Client: How does an antibody grip a site made largely of glycine-rich loops and small polar side chains, with only a few greasy groups to hold? The target is cytochrome c551 from Bacillaceae.

Target sequence: MKKKLLGILLGTSLVLAACGGNDGGDSKETSSGGVDAEKIVNNKCTSCHGGNLEGGMGPALKDVGSRLDKDQILEILKNGKGQMPAGLVEGEEADAVAEWLANKK

Starting antibody Fv: VH: QVQLVESGPALVKPTQTLTLTCSFSGFSLGPKGVFVSWIRQPPGKALEWLALIFDDRLKFYSSSLKTRLTISKDTSKSQVVLTMTNMDPVDTATYYCARLRVRPKGGGAGFDLWGRGTLVTVSS VL: QPVLTQPPSASGTPGQRVTISCSGSSSNIGDGYVSWYQQVPGTAPKLLIYGNNKRPSGVPDRFSGSKSATSASLAISGLQSEDEADYYCAAPDTDDLSLIVFGGGTKLTVL

Structure prediction before any mutation:
């Protein structure tokens, strides 16, 4: 009795992920613990501010830390500004995002 | 394949509430920088932006009309709904549903897909 | 009064270059990216220019956009009879309570 060929081709569909992992930041720095500020920014800010924070419908954020400090950014996140709604990020997430953006110079 | 279709046309009486539905196909609202918007154009007049939605937390309204406008989406039906209260004859216009995309690398925002428009007439 | 000011009309003959201006302020054109739309009478608008000077696929390279300070310009070279349409500029506005503003439109006539 001859075994059927195990013709399961090991098609390694190793899609070489294009190195398009640079989606707006040169670093993946997060606040300590479990809050990933860069991921939150990519999920909640880039739709309006551009994929590299270069501006879109909202102003550029890629150098916002040279204009605003952490507390000023946190105030905008909490209360909104103009058409930017309040409360897009809250609590520990807002603190982490404000710190992350304050380091953008 | 990629399209937006407005409901209507509609005839409404003054003070009534207008409800318009935009049905979209061939794209989704999940991707970053993809929004649905309403824009109107009174006969012989300029385009006027009304509202824009990404999701329930990210909605925008024309400042002059925001007390009269509500925009929402139903992703299960691939629909965006605009409600405009207290209609008046001056609100007679063609209403467009449009896709807004924010493009990378300094592309900014642009309305790159438009419905054919729907006429809304408010009787005098 | 539209926040972005365009001339109400423009004209040219086939083969000529025509420009359409769009004047704004630091809170819209100055800070943001400009887009342009062509509207053939009886039809929906069509995106012509985005990101100040970029053309979507299918838009001929005789259409070009530019921006300087608080003003934008649409140029149409090699004017053709099918270019007869209304043209609108648009930009975000960060100081006004309206997110997106359109110009008043320019009716282009091809003589």
């Amino acid at each position: 009795m001859k075994k059927k060929l195990l013709g399961i081709l090991l098609g390694t569909s190793l899609v070489l992920a294009a190195c398009g992992g640079n989606d707006g930041g040169d670093s993946k720095e997060t606040s300590s613990g479990g809050v990933d500020a860069e991921k939150i920014v990519n999920n909640k800010c880039t739709s309006c501010h551009g994929g590299n924070l270069e501006g879109g419908m909202g102003p550029a954020l890629k150098d916002v830390g040279s204009r605003l400090d952490k507390d000023q950014i946190l105030e905008i996140l909490k209360n909104g500004k103009g058409q930017m709604p309040a409360g897009l990020v809250e609590g520990e997430e807002a603190d982490a995002v404000a710190e992350w953006l304050a380091n953008k110079k | 394949q990629v399209q937006l279709v407005e409901s209507g046309p509609a005839l409404v009486k003054p003070t009534q509430t207008l409800t318009l539905t935009c049905s979209f196909s061939g794209f989704s609202l999940g991707p970053k920088g993809v929004f649905v918007s309403w824009i109107r154009q009174p006969p012989g007049k300029a385009l006027e932006w009304l509202a824009l939605i990404f999701d329930d937390r990210l909605k925008f309204y024309s400042s002059s009309l925001k007390t009269r406008l509500t925009i929402s989406k139903d992703t299960s039906k691939s629909q965006v709904v605009l409600t405009m209260t207290n209609m008046d004859p001056v609100d007679t216009a063609t209403y467009y549903c449009a896709r807004l995309r924010v493009r990378p690398k300094g592309g900014g925002a642009g309305f790159d897909l438009w419905g054919r428009g729907t006429l809304v007439t408010v009787s005098s | 009064q539209p926040v972005l000011t365009q001339p109400p009309s423009a004209s040219g003959t086939p083969g000529q270059r025509v420009t359409i201006s769009c004047s704004g302020s630091s809170s819209n054109i100055g800070d943001g990216y400009v887009s342009w739309y062509q509207q053939v009478p009886g039809t929906a608008p069509k995106l012509l220019i985005y990101g100040n000077n970029k053309r979507p696929s299918g838009v001929p390279d005789r259409f070009s956009g530019s921006k300087s300070a608080t003003s934008a310009s649409l140029a149409i070279s090699g004017l053709q009879s099918e270019d007869e349409a209304d043209y609108y500029c648009a930009a975000p506005d960060t100081d006004d309570l309206s997110l997106i503003v359109f110009g008043g439109g320019t009716k282009l006539t091809v003589l």

Consultant: Such a site offers backbone hydrogen bonds and local hydrophobic packing. All structures and outcomes here are a model's predictions, unverified by measurement. Numbering is sequential along each chain.

Client: Light-chain Leu97 grazes target Gln83, and light-chain Leu99 rests against it. Would you expect L97S with L99A to destabilise the complex?

Consultant: Yes, likely severely. No reliable pose emerges. Alanine may be too short to replace the leucine's packing, though the swaps are not separated.

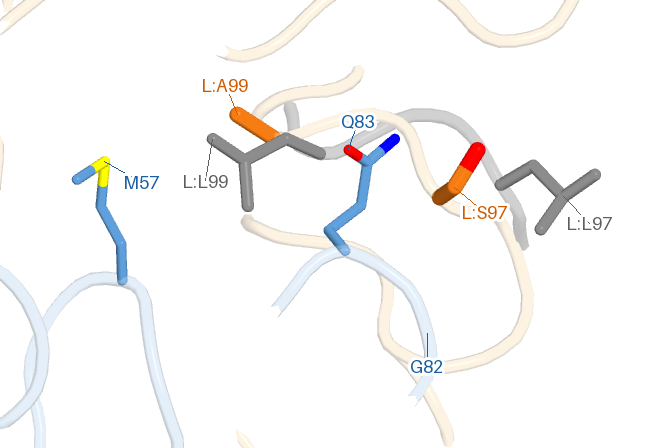
Light-chain L99A and L97S near target Met57, Gly82 and Gln83, with old side chains gray, new ones orange and target residues blue. The close-ups each come from a single predicted structure, whose polar contacts are dashed; the description keeps to bonds found in a majority of the models.

Client: Heavy-chain Lys32 hydrogen-bonds to target Asn42's backbone; light-chain Tyr33 bonds to target Glu54's backbone and covers Gly55. Heavy-chain K32N with light-chain Y33L and L97F would impair recognition. True?

Consultant: True, predicted recognition falls, and the pose is uncertain. Leucine lacks tyrosine's hydroxyl and asparagine lacks lysine's reach, so both bonds may be lost.

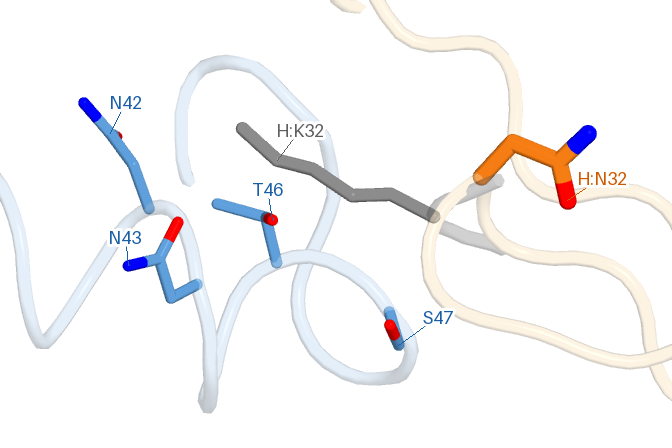
Heavy-chain K32N near target Asn42, Asn43, Thr46 and Ser47.

Client: Heavy-chain P31T and light-chain D96K replace residues without steady target contacts. Does this candidate lose or gain affinity?

Consultant: It loses much predicted affinity and has no dependable pose. Contacts don't explain this; altered loop shape is one possibility.

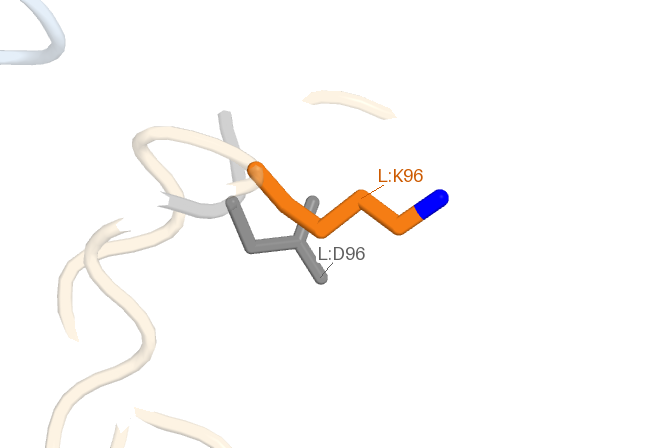
Light-chain D96K, with no target residue close enough to draw.

Client: Heavy-chain Phe35 lies against target Ser47, Cys48 and Met57, and heavy-chain Leu52 also meets that methionine. Summarise the consequence of F35W with L52Y.

Consultant: Sharply reduced binding is predicted, with no settled pose. Both side chains grow, which may crowd the methionine.

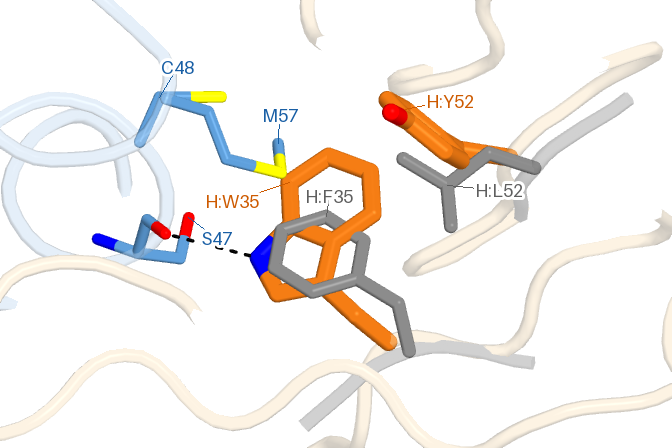
Heavy-chain F35W and L52Y near target Ser47, Cys48 and Met57.

Client: Would heavy-chain K32R, G33Q and L100S destabilise the complex? The lysine bonds to target Asn42, the glycine's backbone to target Ser47, and the leucine contacts target Met57.

Consultant: Yes, likely. The new contacts are unresolved, but serine probably removes hydrophobic cover, and glutamine may not suit the glycine's backbone shape.

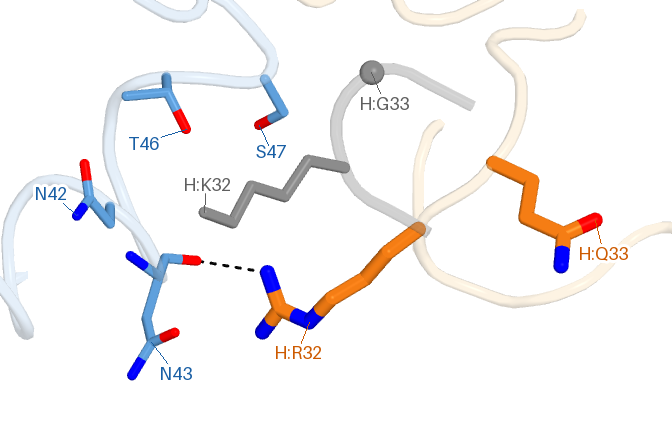
Heavy-chain K32R and G33Q near target Asn42 and Ser47.

Client: Heavy-chain K32N and F35W, changing the partner of target Asn42 and the ring against target Met57, would impair recognition. True?

Consultant: True, a large loss is predicted, without a trustworthy pose. Tryptophan's bulk is again a suspect, though not isolated.

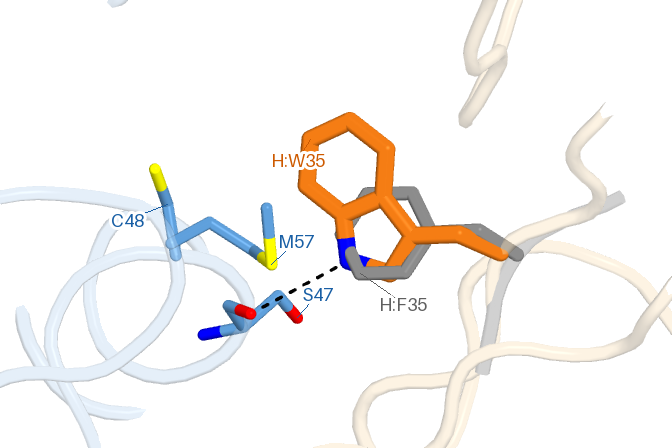
Heavy-chain F35W near target Ser47, Cys48 and Met57.

Client: Heavy-chain Phe54 brushes target Ser47, as light-chain Leu97 does target Gln83. Does pairing F54I with L97S lose or gain affinity?

Consultant: It loses predicted affinity. The pose is unclear, and such marginal contacts offer little explanation.

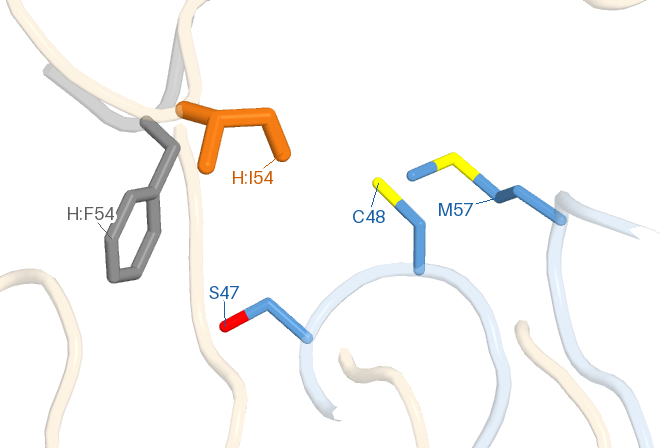
Heavy-chain F54I near target Ser47, Cys48 and Met57.

Client: Summarise heavy-chain K32N with light-chain Y33L, replacing just the side chains bonded to the target backbone at Asn42 and Glu54.

Consultant: Reduced binding is expected, with placement uncertain. The pair is costly even without light-chain L97F, suggesting that at least one of these side chains matters.

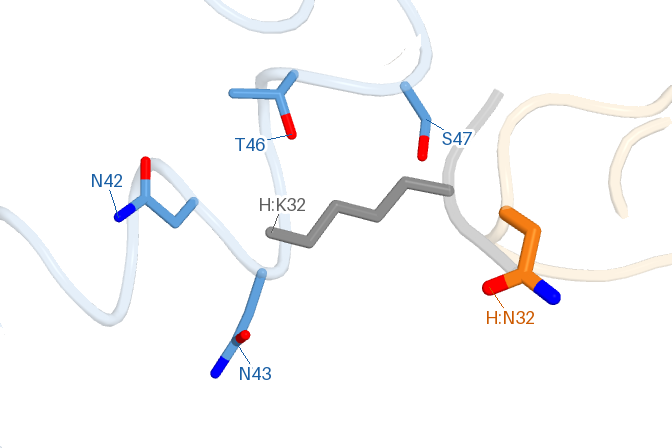
Heavy-chain K32N beside target Asn42 and Asn43.

Client: Would heavy-chain L52Y, R57L and Y61L destabilise the complex? The leucine meets target Met57, the arginine sits near target Lys44, and the tyrosine's backbone bonds to target Gln83.

Consultant: Yes, likely greatly, and no convincing pose appears. Removing a positive charge near lysine should ease repulsion, but crowding from the new tyrosine may outweigh that.

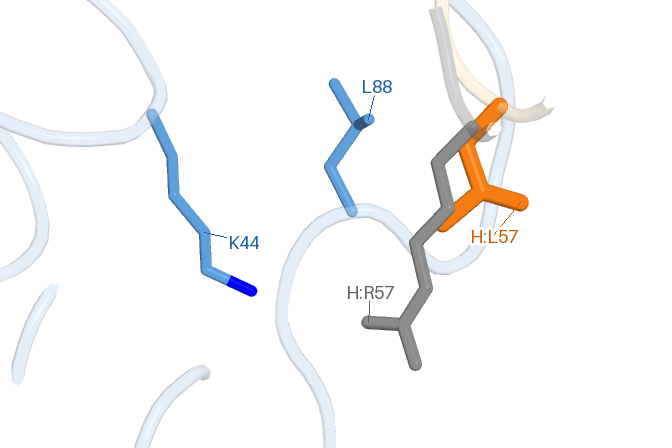
Heavy-chain R57L near target Lys44 and Leu88.

Client: Light-chain Gly32 and Asp95 have no steady target contact, while light-chain Leu97 skims target Gln83. G32L, D95G and L97S together would impair recognition. True?

Consultant: Not true; predicted recognition improves greatly, making this the running best. Light-chain Leu32 packs against target Gly58, light-chain Gly95 brushes target Gln83, and light-chain Ser97 makes a backbone hydrogen bond to that glutamine, while heavy-chain Tyr61 loses its own. Heavy-chain Val102 gains contact with target Gly56.

Leucine plausibly fills space over the exposed glycine backbone, while the smaller residues may let the third light-chain loop settle closer. L97S also appears in losing candidates, so the credit stays with the combination.

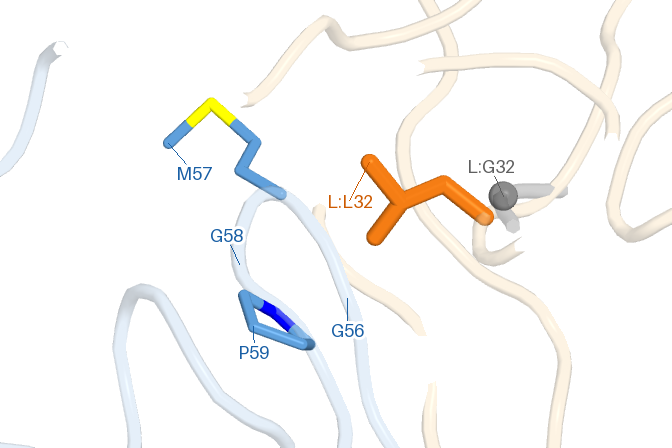
Light-chain G32L near target Gly56, Met57, Gly58 and Pro59.

Client: Heavy-chain Phe54 grazes target Ser47, and light-chain Asp96 now grazes target Gln83. Do F54T and D96K lose or gain affinity against the running best?

Consultant: They gain predicted affinity, and both carry forward. Heavy-chain Thr54 has no steady contact, and light-chain Lys96 still only skims the glutamine. Elsewhere, heavy-chain Asp55 bonds to target Ser47 and light-chain Leu32 reaches target Pro59. Heavy-chain Gly33 loses its bond to that serine, and heavy-chain Lys32 and Leu52 lose packing against target Asn42 and Met57, respectively.

The benefit seems indirect, through repositioned neighbours. D96K also belongs to an earlier losing pair, so lysine itself is not shown to help.

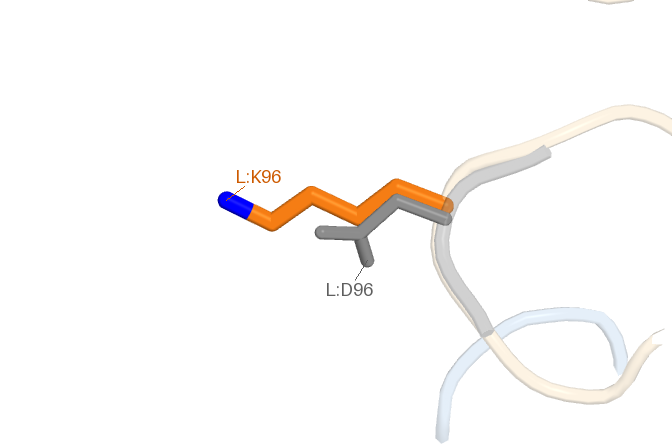
Light-chain D96K, with no target residue within drawing range.

Client: Heavy-chain Val102 rests on target Gly56, and light-chain Leu99 on target Met57 and Gln83. Summarise V102R with L99D.

Consultant: Greatly reduced binding is predicted, with no reliable pose. Both swaps put charges at packing positions, where shedding water is probably costly.

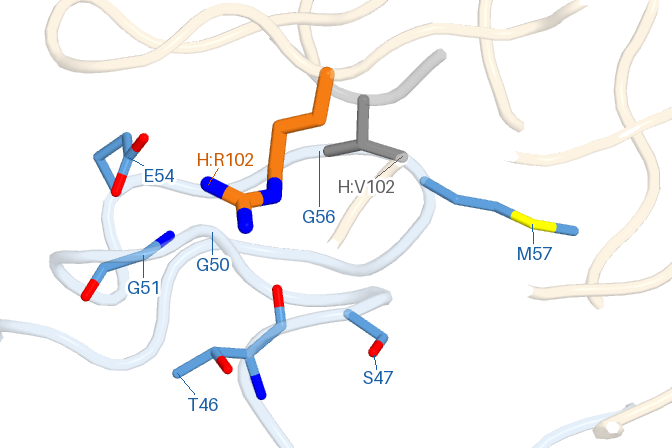
Heavy-chain V102R near target Glu54, Gly56 and Met57.

Client: Would heavy-chain G33A and F35L with light-chain L99P destabilise the complex? The glycine brushes target Ser47, the phenylalanine spans target Ser47, Cys48 and Met57, and the leucine bridges target Met57 and Gln83.

Consultant: Yes, likely severely. Heavy-chain Ala33 has no steady contact, heavy-chain Leu35 merely grazes the serine, and light-chain Pro99 keeps only the glutamine. Light-chain Leu32 also leaves target Pro59. Heavy-chain Leu52 regains the methionine, apparently too little to replace the lost packing.

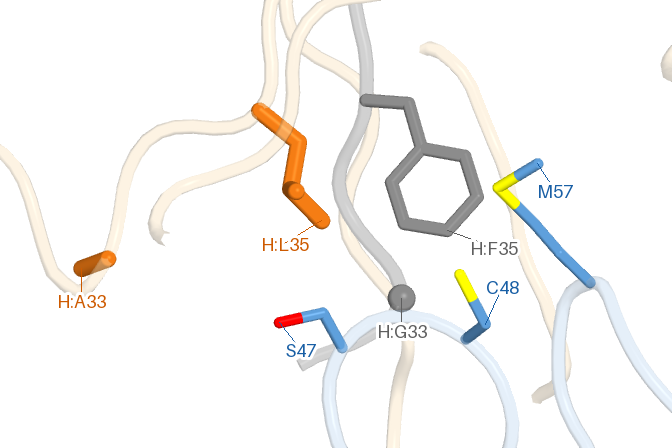
Heavy-chain F35L and G33A near target Ser47, Cys48 and Met57.

Client: Heavy-chain Lys32 bonds to target Asn42 and lies along Asn43; light-chain Gly95 and Ser97 both make backbone bonds to target Gln83. K32N, G95D and S97F would impair recognition. True?

Consultant: True, modelled recognition declines. The asparagine only brushes target Ser47, and both light-chain replacements just graze target Gln83. Light-chain Lys96 picks up a backbone bond there, but heavy-chain Asp55 loses its bond to the serine. Poorer hydrogen bonding overall is the likely cause.

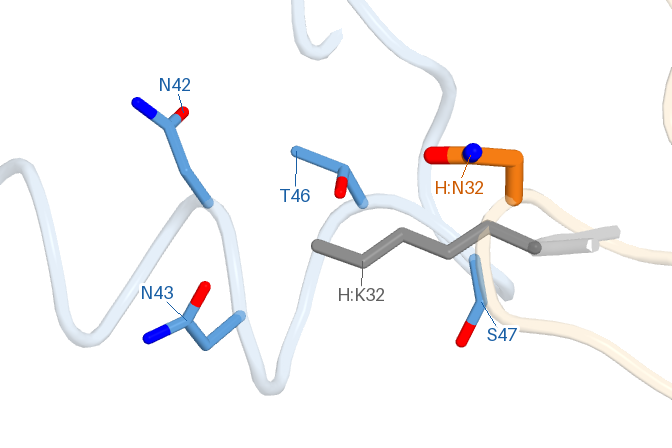
Heavy-chain K32N near target Asn42, Asn43 and Ser47.

Client: Heavy-chain G33P, F35W and D55Y replace residues that respectively brush, cover and hydrogen-bond to target Ser47. Is affinity lost or gained?

Consultant: Predicted affinity is lost. Tryptophan keeps the packing on target Ser47, Cys48 and Met57, so it can fit here, but neither proline nor tyrosine makes steady contact. The missing aspartate bond may contribute.

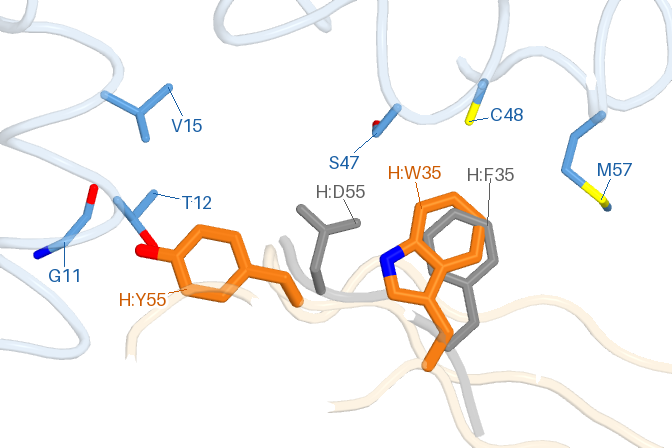
Heavy-chain F35W and D55Y with target residues including Ser47, Cys48 and Met57.

Client: Heavy-chain Phe60 lies against target Pro85, and light-chain Ser98 skims target Gln83. Summarise F60T with S98L.

Consultant: Reduced binding is expected. Both replacements only graze the glutamine, and losing the ring against proline probably hurts. Heavy-chain Leu58 also leaves target Leu88, and heavy-chain Arg57 approaches the like-charged target Lys44. Heavy-chain Asp55 and light-chain Gly95 lose their hydrogen bonds, though light-chain Lys96 gains one.

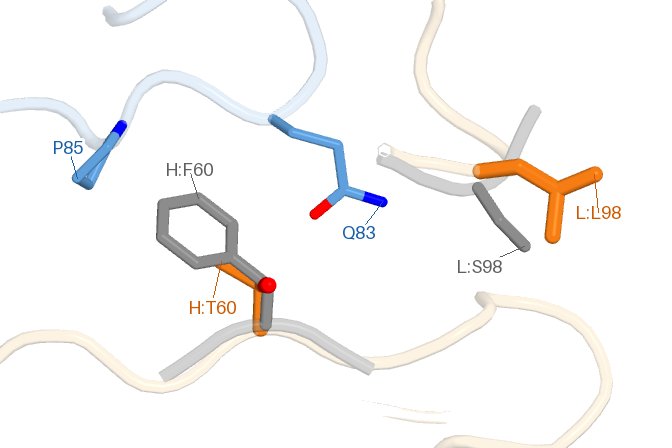
Heavy-chain F60T and light-chain S98L near target Gln83 and Pro85.

Client: Would heavy-chain K32N with light-chain G95D and L99P destabilise the complex? The lysine bonds to target Asn42, the glycine to target Gln83, and the leucine contacts target Met57 and Gln83.

Consultant: Yes, likely greatly. The pose shifts, the asparagine and aspartate lack steady contacts, and proline keeps only the methionine. Heavy-chain Leu52 regains that methionine, but light-chain Ile100 loses it, light-chain Thr94 leaves target Pro59, and heavy-chain Asp55 loses its bond. Removing glycine while adding proline may distort the loop.

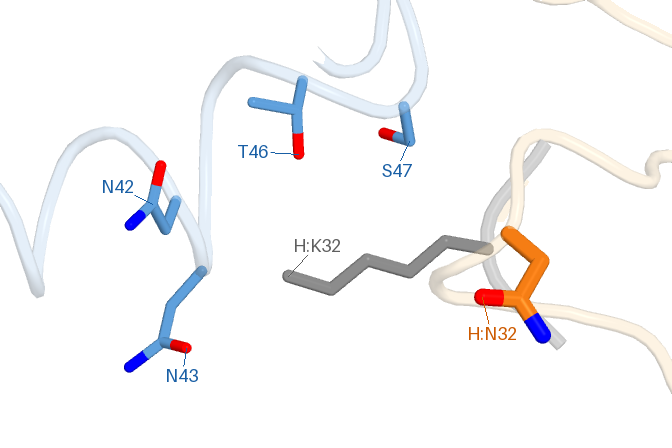
Heavy-chain K32N beside target Asn42, Asn43 and Thr46.

Client: Heavy-chain Asp55 bonds to target Ser47; heavy-chain Ala109 and light-chain Pro92 press against target Met57. D55K, A109Q and P92D would impair recognition. True?

Consultant: True, a steep decline is predicted, with the pose unresolved. Lysine cannot accept a hydrogen bond as aspartate does, and polar groups probably suit the methionine poorly.

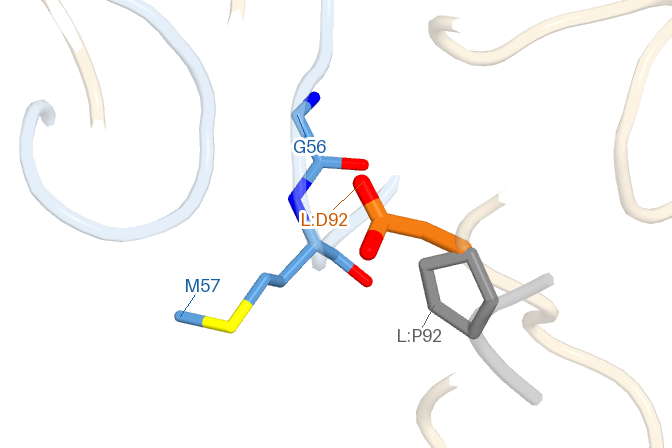
Light-chain P92D near target Gly56 and Met57.

Client: Which candidate is best overall?

Consultant: The one carrying heavy-chain F54T and light-chain G32L, D95G, D96K and L97S. Its predicted binding is far better than the starting design's, with moderate confidence in the interface.

Final sequence: VH: QVQLVESGPALVKPTQTLTLTCSFSGFSLGPKGVFVSWIRQPPGKALEWLALITDDRLKFYSSSLKTRLTISKDTSKSQVVLTMTNMDPVDTATYYCARLRVRPKGGGAGFDLWGRGTLVTVSS VL: QPVLTQPPSASGTPGQRVTISCSGSSSNIGDLYVSWYQQVPGTAPKLLIYGNNKRPSGVPDRFSGSKSATSASLAISGLQSEDEADYYCAAPDTGKSSLIVFGGGTKLTVL

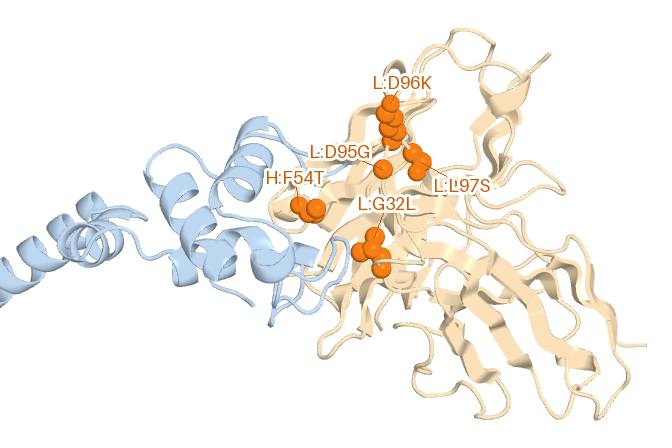
The final complex, with the target pale blue, the binder pale orange and changed side chains as orange spheres.

Client: What does this target want from a binder?

Consultant: The predictions favor a nonpolar enclosure for target Met57, built from heavy-chain Phe35, Leu100 and Ala109 and light-chain Pro92, Leu99 and Ile100. Alongside it, they favor light-chain Leu32 over target Gly58 and Pro59, heavy-chain Val102 on target Gly56, and the ring of heavy-chain Phe60 against target Pro85.

The favored hydrogen bonds run from heavy-chain Lys32 and light-chain Tyr33 to the target backbone, from heavy-chain Asp55 to target Ser47, and from the backbone at small light-chain residues 95 and 97 to target Gln83.

Because the swaps come in groups, each single preference is an inference. Taken together, the predictions favor avoiding charge or extra bulk around the methionine, keeping the side chains that cover it at full length, and leaving proline out of light-chain position 99.